# Reading a Toxin's Surface Through a Nanobody's Mutations

What should a binder offer to a single aspartate on a helix, when the surface around it is rich in arginine and lysine? That aspartate is the most distinctive residue of this site, on a toxin from the bacterial family Phyllobacteriaceae. The sequence shown may be one domain of the protein.

Target sequence: MAHRIRLRPRARADMLDIWKYVAAENERAAEKIIARINDVFLLLASEPEAGRRRSELSEGLRSFPAGSYVVFYEVREKTVDIVRVVSGYRDITGDLMNE

The binder is a nanobody, numbered here sequentially along its chain.

Starting design: QVQLVESGGGVVQPGRSLRLSCAASGSLSSFKLLGWYRQAPGKQRELVASIFTSSGIPNYADSVKGRFTISRDNSKNTMYLQMNSLKPEDTAVYYCYAASSTVIGGGDQEVYEYWGQGTQVTVSS

The aspartate is the target's D39. Near it lie the target's R36 and K32, and a hydrophobic stretch around L42 and L43. Alongside runs a strand, R4 to L7. In the starting design, the binder's CDR2 reaches D39 through S54 and F52, while its CDR3 follows the strand, with Q109 pairing backbone to backbone with the target's I5.

Structures and outcomes alike are computed from models of the interface, not measured. Whether any of these designs really binds is unknown.

Each round below changes the working design, meaning the best one so far. Try to answer each question before reading on.

## CDR2 beside the helix aspartate

Round 1. Binder residue S54 sits in CDR2. What happens when this small polar side chain becomes a long, positive one, S54R?

Prediction: S54R is predicted to boost binding, and it joins the working design. The old serine hydrogen-bonds to the target's D39. The new arginine makes only light contact with A35 and D39 in this model, so the contacts alone don't account for the gain. A plausible reason is charge, since arginine is positive and D39 negative.

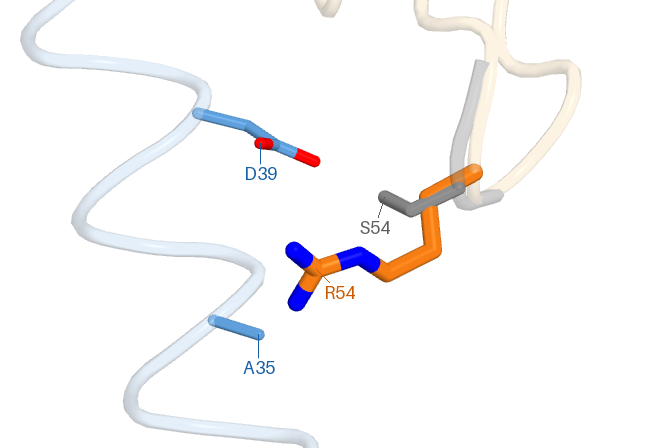
Binder mutation S54R near target residues A35 and D39, with the old side chain in gray, the new one in orange and the target's residues in blue. Dashes in these pictures mark polar contacts in a single prediction; the text follows the consensus of the predictions, so the two can differ.

## CDR3 along the target's strand

Round 2. Binder residue Q109 lies in CDR3. Can a larger, aromatic side chain take its place, as in Q109Y?

Prediction: no, Q109Y is predicted to diminish binding severely, and the working design stays as it was. Glutamine pairs its backbone with the target's I5, rests against that residue, and hydrogen-bonds to N38. With tyrosine, the model can't settle on a reliable placement, so no new contacts can be read. Perhaps the ring is too bulky or can't replace the amide's polar contact.

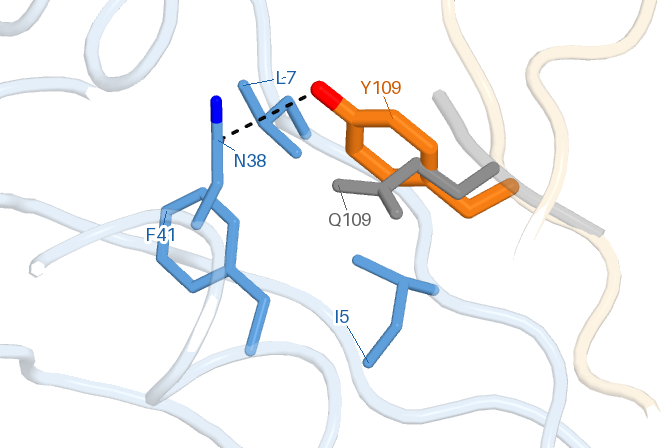
Binder mutation Q109Y, with target residues I5, L7, N38 and F41.

Round 3. G107, two positions earlier in CDR3, has no side chain at all. What does a large aromatic do there, in G107Y?

Prediction: G107Y is expected to boost binding, and the working design now carries it. Glycine only grazes the target's L7. Tyrosine rests against both L7 and R12, probably because its ring supplies surface that glycine lacks.

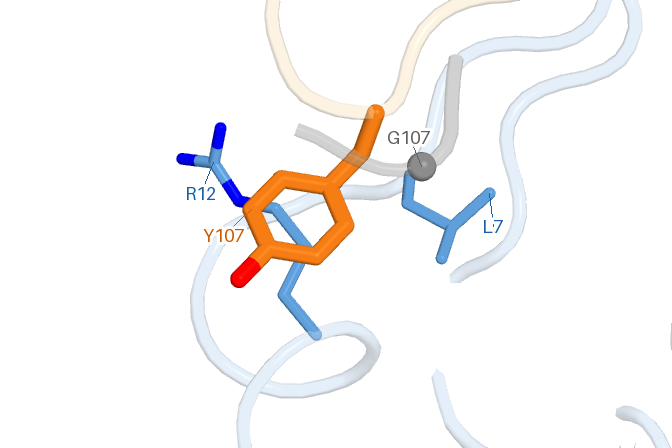
Binder mutation G107Y, with target residues L7 and R12.

Round 4. E110, also in CDR3, is acidic. Does it matter if the acid is one carbon shorter, as in E110D?

Prediction: it matters a great deal here, for E110D is predicted to diminish binding heavily. The mutation is dropped. Yet the glutamate makes only slight contact with the target's H3 in the working design, and the aspartate has no lasting contact. Shorter reach may contribute, but so small a contact doesn't explain so large a loss.

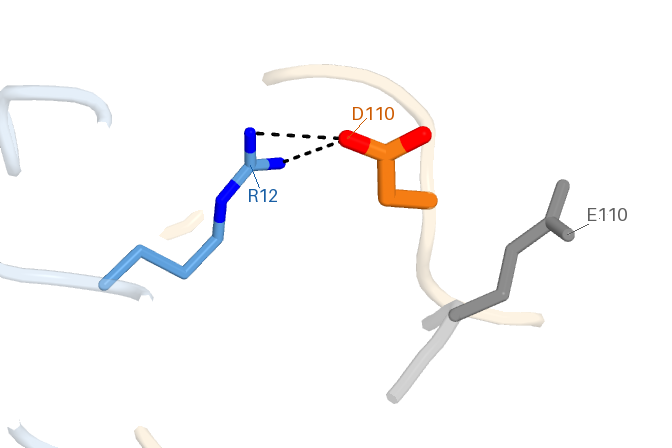
Binder mutation E110D near target residue R12, with the old binder laid onto the new pose.

## CDR2 and the hydrophobic helix face

Round 5. F52 is an aromatic residue in CDR2. Might a positive lysine, F52K, do better so close to an acid?

Prediction: F52K is predicted to diminish binding by a wide margin, so phenylalanine stays. That phenylalanine lies against the target's D39 and L43. The lysine model gives no dependable pose, leaving its contacts unknown. One likely reason is that a charged side chain is a poor substitute for a hydrophobic one beside L43.

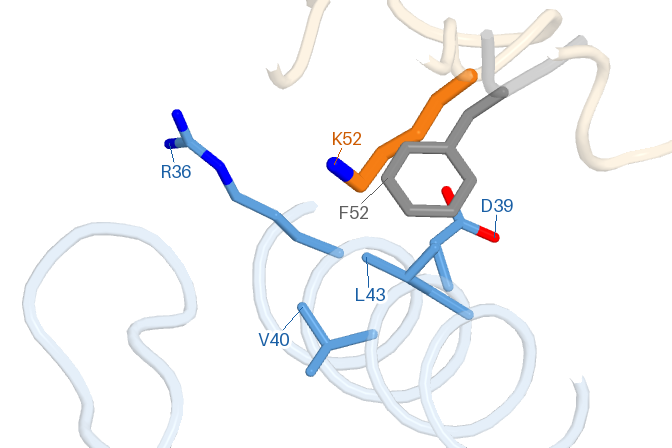
Binder mutation F52K, with target residues R36, D39, V40 and L43.

Round 6. Four mutations now arrive together: L28I in CDR1, S55T and I57R in CDR2, and A99L in CDR3. What does the set do?

Prediction: the set is predicted to boost binding, and all four mutations enter the working design. L99 now nestles against the target's L42 and S46, where alanine only brushed L42; a larger hydrophobic side chain offers more surface. R57 loses isoleucine's packing on the target's R36 and places like charge close to it. Residue 28 has no steady contact before or after, and residue 55 touches D39 lightly both times. Elsewhere, the binder's Y37 gains contact with E47, while L33 and V111 lose contact with L42 and N59 loses L43. The gain belongs to the set, as no member is tested alone.

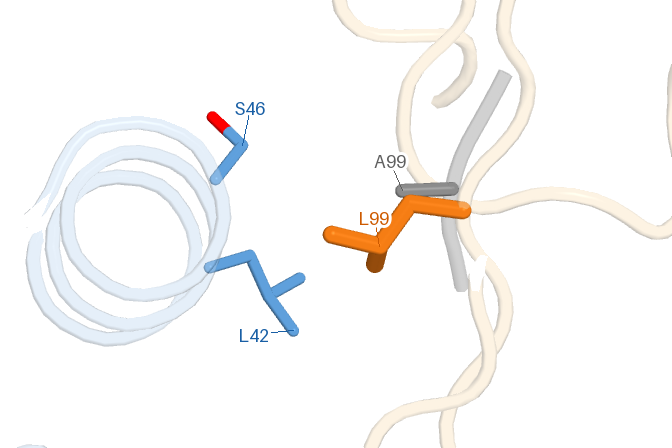
Binder mutation A99L, with target residues L42 and S46.

## CDR3 between strand and helix

Round 7. Back to Q109. What if the side chain is the largest aromatic of all, in Q109W?

Prediction: Q109W is predicted to diminish binding, and glutamine remains. Tryptophan keeps the backbone pairing with the target's I5 and leans on I5, N38, F41 and L42. That is more packing than before, but the hydrogen bond to N38 is gone. The loss of this polar contact may outweigh the extra hydrophobic surface.

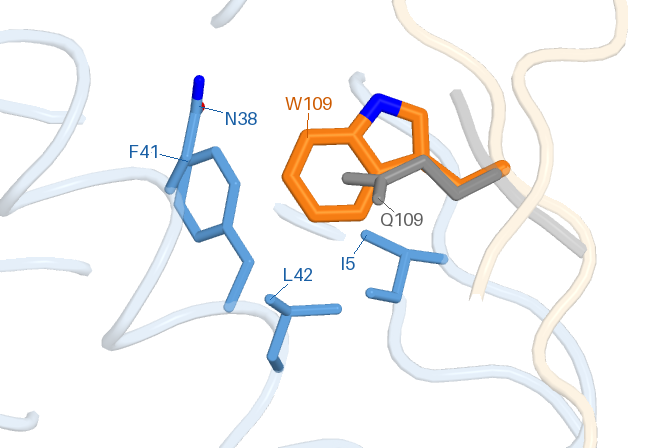
Binder mutation Q109W, with target residues I5, N38, F41 and L42.

Round 8. Two CDR3 mutations come as a pair, Y107I and Q109F. Can aliphatic and aromatic bulk replace a tyrosine and a glutamine?

Prediction: together they are predicted to diminish binding sharply, and neither is kept. Y107 touches the target's L7, M15 and I34; isoleucine keeps L7, reaches R12, and loses the other two. F109 retains the backbone pairing and its contact with I5, but not the hydrogen bond to N38. The smaller side chain at 107 and the missing polar group at 109 could both contribute, and the pair can't be separated.

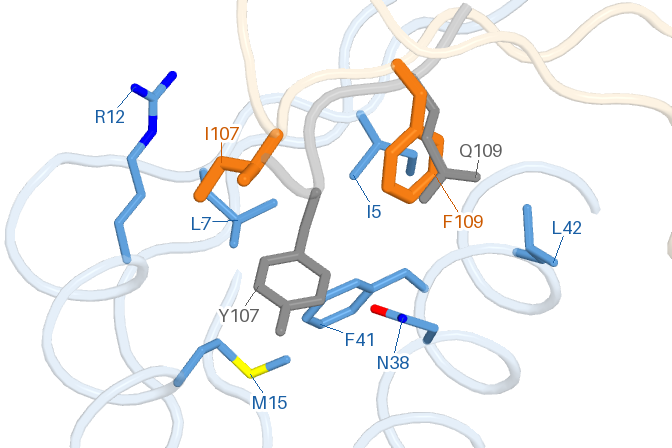
Binder mutations Y107I and Q109F, with target residues I5, L7, R12, M15, N38, F41 and L42.

Round 9. Another pair spans two loops: R54E in CDR2 reverses a charge, and V111A in CDR3 trims a side chain. How does the pair fare?

Prediction: R54E with V111A is predicted to diminish binding strongly, so both are set aside. R54 forms a salt bridge with the target's D39 and rests on A35, whereas E54 has no steady contact, as might be expected of two negative charges. A111 keeps its backbone pairing with H3 but loses V111's contact with I5 and A45. The binder's T55 gains a hydrogen bond to D39, without rescuing the design. The share of each mutation is unknown.

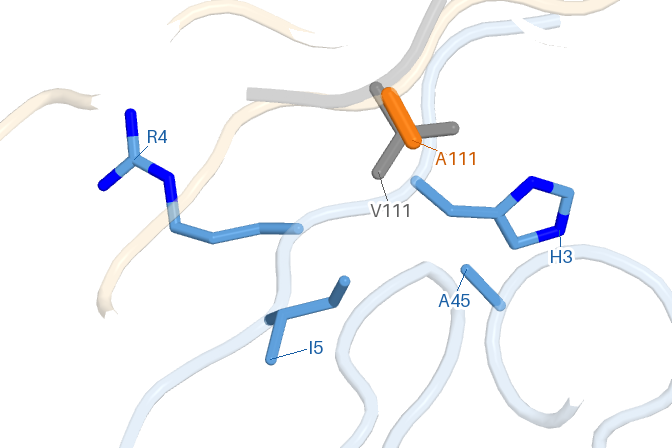
Binder mutation V111A, with target residues H3, R4, I5 and A45.

Round 10. Glutamate is close to glutamine in size but carries a negative charge. Is Q109E close enough?

Prediction: Q109E is predicted to diminish binding drastically, and the working design keeps Q109. The backbone pairing and the contact with the target's I5 both survive. The hydrogen bond to N38 doesn't, and Y107 trades contact with I34 for contact with R12. The likely reason is that a charged group can't stand in for the neutral amide here.

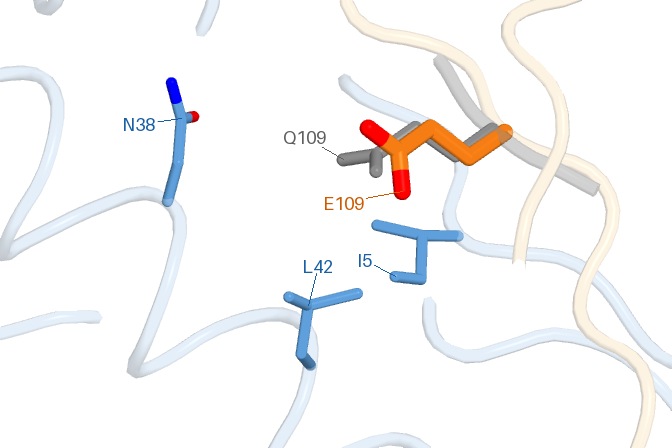
Binder mutation Q109E, with target residues I5, N38 and L42.

## CDR3 near L42 and the target's first residues

Round 11. L99 entered with the set of four. Does this CDR3 position need a hydrophobic side chain, or will a polar one serve, as in L99N?

Prediction: L99N is predicted to leave binding about unchanged, and L99 stays. Leucine packs against the target's L42 and S46. Asparagine's side chain instead hydrogen-bonds to the backbone of L42, while the binder's Y37 and W115 gain contact with M1. A polar contact may be making up for the lost hydrophobic one.

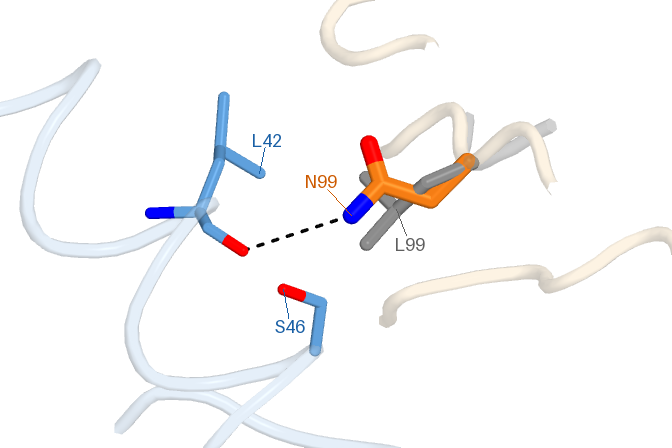
Binder mutation L99N, with target residues L42 and S46.

Round 12. S101 is a small CDR3 residue. Does removing its side chain, in S101G, make any difference?

Prediction: S101G is predicted to diminish binding severely, and serine is retained. S101 itself only skims the target's L42, and glycine has no steady contact. The larger changes lie elsewhere: L99 loses S46, and Q109 loses its packing on I5 and its bond to N38. Glycine's flexibility might disturb the loop, though the contacts can't confirm that.

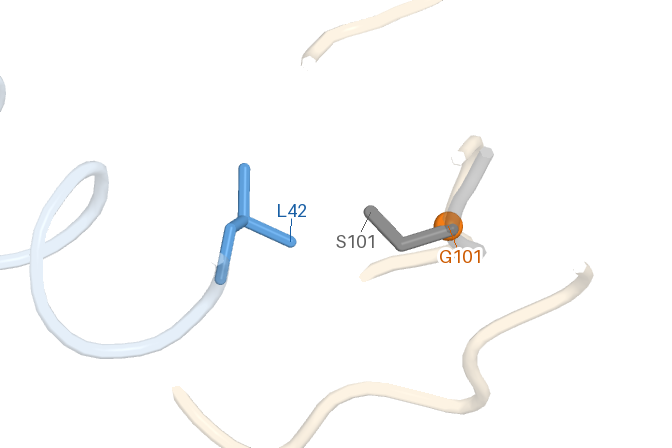
Binder mutation S101G near target residue L42.

Round 13. R54S in CDR2 comes with E113D, late in CDR3. What do a shorter polar side chain and a shorter acid do together?

Prediction: the pair is predicted to diminish binding heavily, and neither is adopted. S54 hydrogen-bonds to the target's D39, but R54's salt bridge and its contact with A35 are lost. Residue 113 shifts from light contact with A45 and S46 to light contact with M1 and H3. Losing the positive charge beside D39 is a reasonable suspect, but the pair doesn't isolate it.

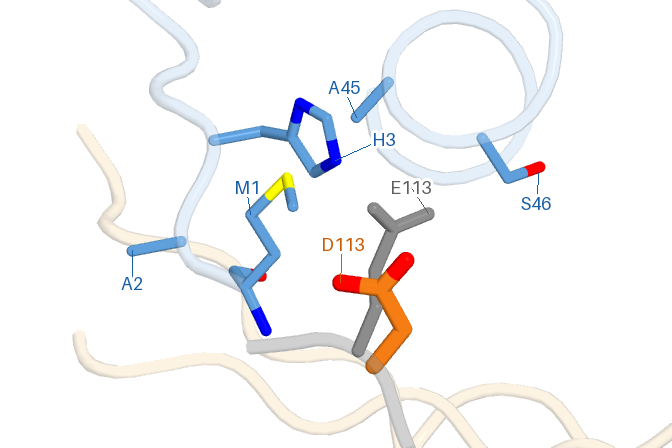
Binder mutation E113D, with target residues M1, A2, H3, A45 and S46.

Round 14. F52L swaps an aromatic for an aliphatic in CDR2, and E113M swaps an acid for a hydrophobic residue in CDR3. What is the combined effect?

Prediction: hardly any, as F52L with E113M is predicted to leave binding much the same. The working design isn't changed. L52 keeps both of F52's contacts, the target's D39 and L43, probably because it is also hydrophobic. M113 packs against M1 and S46, W115 gains M1, and Y37 loses E47.

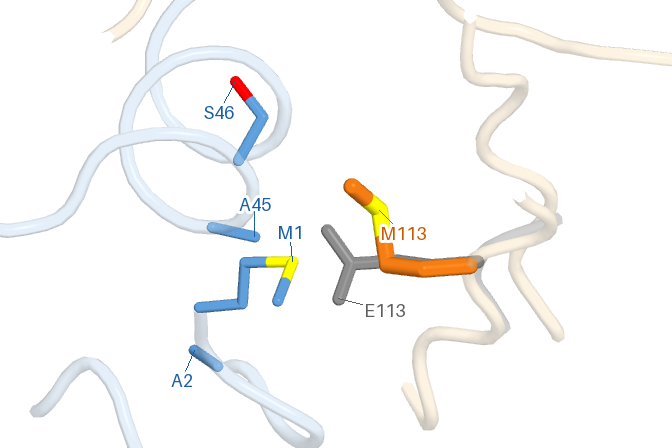
Binder mutation E113M, with target residues M1, A2, A45 and S46.

Round 15. If glycine is too little at position 101, what about a long, charged side chain, S101K?

Prediction: S101K is predicted to diminish binding greatly, so S101 stays. Lysine makes fuller contact with the target's L42 than serine does. Meanwhile F52 loses L43, L99 loses S46, and Y107 loses L7. Lysine's size may disturb its neighbors, but the contacts don't settle the matter.

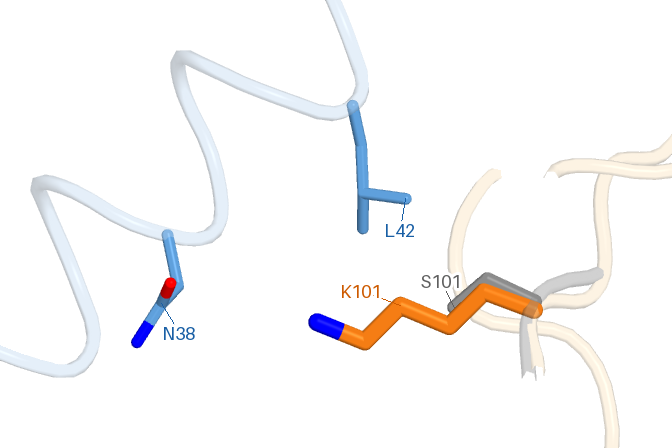
Binder mutation S101K, with target residues N38 and L42.

## CDR3 beside the strand arginines

Round 16. E110D returns, now accompanied by Y112H, also in CDR3. Does the shorter acid fare differently in this company?

Prediction: E110D with Y112H is predicted to boost binding, and both enter the working design. E110's salt bridge with the target's R4 gives way to one between D110 and R6. The backbone of Q109 gains a hydrogen bond to R6, and W115 gains contact with M1. Residue 112 has no steady contact either way. The opposite charges of D110 and R6 suit each other, but why the pair succeeds where E110D alone did not remains unclear, because the surrounding design has changed too.

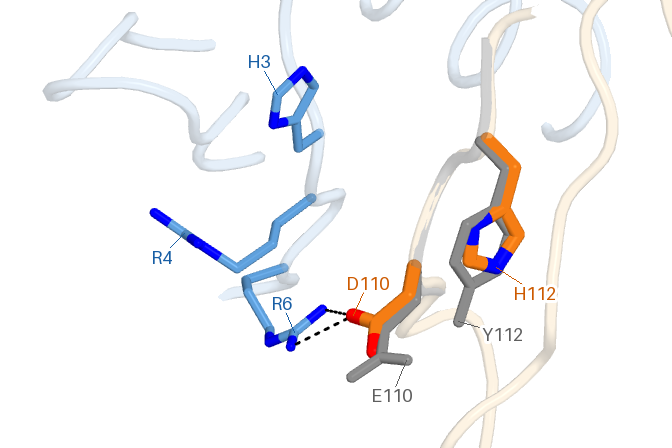
Binder mutations E110D and Y112H, with target residues H3, R4 and R6.

Round 17. D110Q removes a charge, and V111Y adds a large ring next to it. Can the strand contacts absorb both?

Prediction: D110Q and V111Y are together predicted to diminish binding sharply, and both are rejected. Q110 has no steady contact, so the salt bridge with the target's R6 is gone, as expected for a neutral side chain. Y111 touches I5, L42 and A45 but loses V111's backbone pairing with H3. Either change could matter.

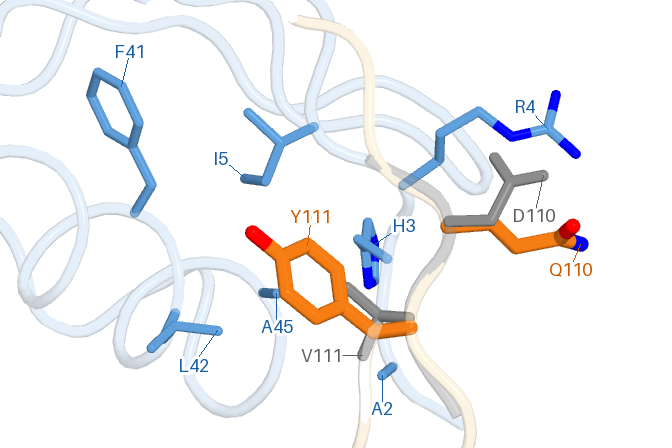
Binder mutations D110Q and V111Y, with target residues A2, H3, R4, I5, F41, L42 and A45.

Round 18. Four mutations come at once: K32V in CDR1, and Y97H, G106S and D110S in CDR3. What is their joint effect?

Prediction: the four are predicted to diminish binding severely, and none is carried forward. V32 still packs on the target's L42. H97 only grazes S46, where Y97 packed, and S106 makes slight contact with R12. S110 lacks the charge for a salt bridge with R6, which may be part of the cause, and Q109's backbone bond to R6 is lost as well.

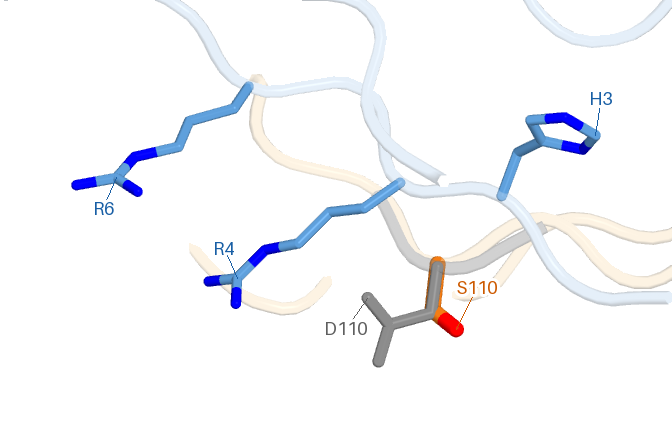
Binder mutation D110S, with target residues H3, R4 and R6.

## CDR2 once more

Round 19. T55 neighbors R54 in CDR2. Does a different polar side chain, T55N, alter anything?

Prediction: T55N is predicted to make no real difference, and threonine stays. Both side chains only lightly touch the target's D39, which fits the flat result.

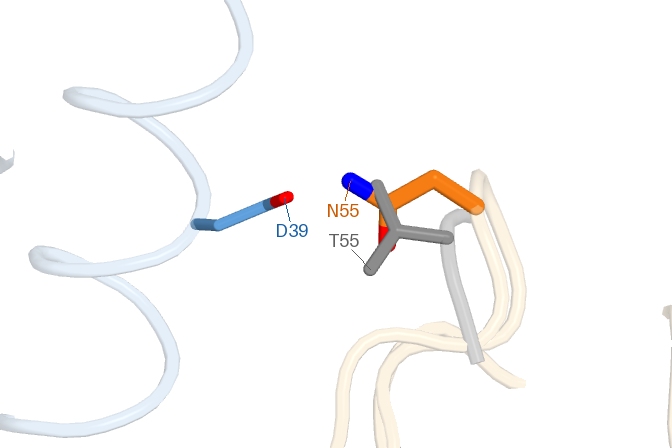
Binder mutation T55N near target residue D39.

The rounds end here. The overall best is the design from round 16, carrying L28I, S54R, S55T, I57R, A99L, G107Y, E110D and Y112H. It is predicted to bind far better than the starting design.

Final design: QVQLVESGGGVVQPGRSLRLSCAASGSISSFKLLGWYRQAPGKQRELVASIFTRTGRPNYADSVKGRFTISRDNSKNTMYLQMNSLKPEDTAVYYCYALSSTVIGGYDQDVHEYWGQGTQVTVSS

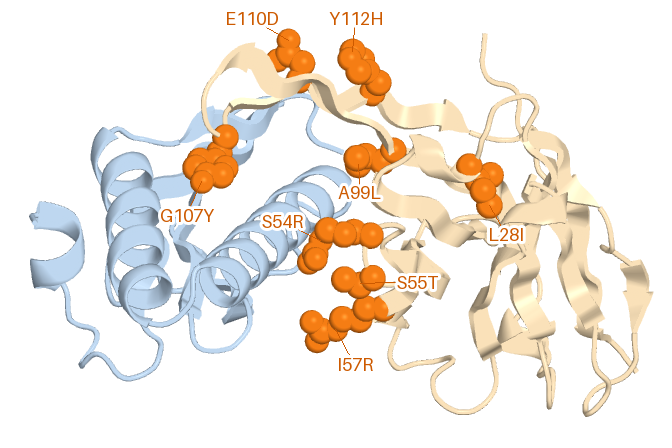
The whole final complex, with the target in pale blue, the binder in pale orange, and the side chains that differ from the start as orange spheres.

## What this target wants from a binder

Along the strand, the predictions favor glutamine at binder position 109. Tyrosine, tryptophan and glutamate each fare worse alone, as does phenylalanine in a pair. Where a pose can be read, the backbone pairing with the target's I5 survives but the bond to N38 does not, so shape or packing alone seems insufficient.

Beside D39, they favor a positive side chain at position 54. Arginine improves on serine, and both designs that remove it do far worse, though each carries a second mutation. At 52, a hydrophobic side chain looks suitable: lysine fails, while leucine holds level in a pair.

At 107, tyrosine improves on glycine, and the isoleucine result is tangled with Q109F. At 110, an acid facing the strand arginines seems useful, but aspartate succeeds only in the later setting, and its neutral replacements were never tested alone. Valine at 111 is likewise a cautious choice, since alanine and tyrosine both appear in losing pairs.

Position 99 tolerates leucine or asparagine, and position 55 threonine or asparagine. Position 101 is best left as serine: glycine and lysine both fail, for reasons the contacts don't make plain.

What to avoid, then, is giving up glutamine's amide at 109, placing a positive charge at 52, or disturbing 101. Removing the positive charge at 54 or the negative one at 110 also looks risky, with less certainty about how much each matters by itself.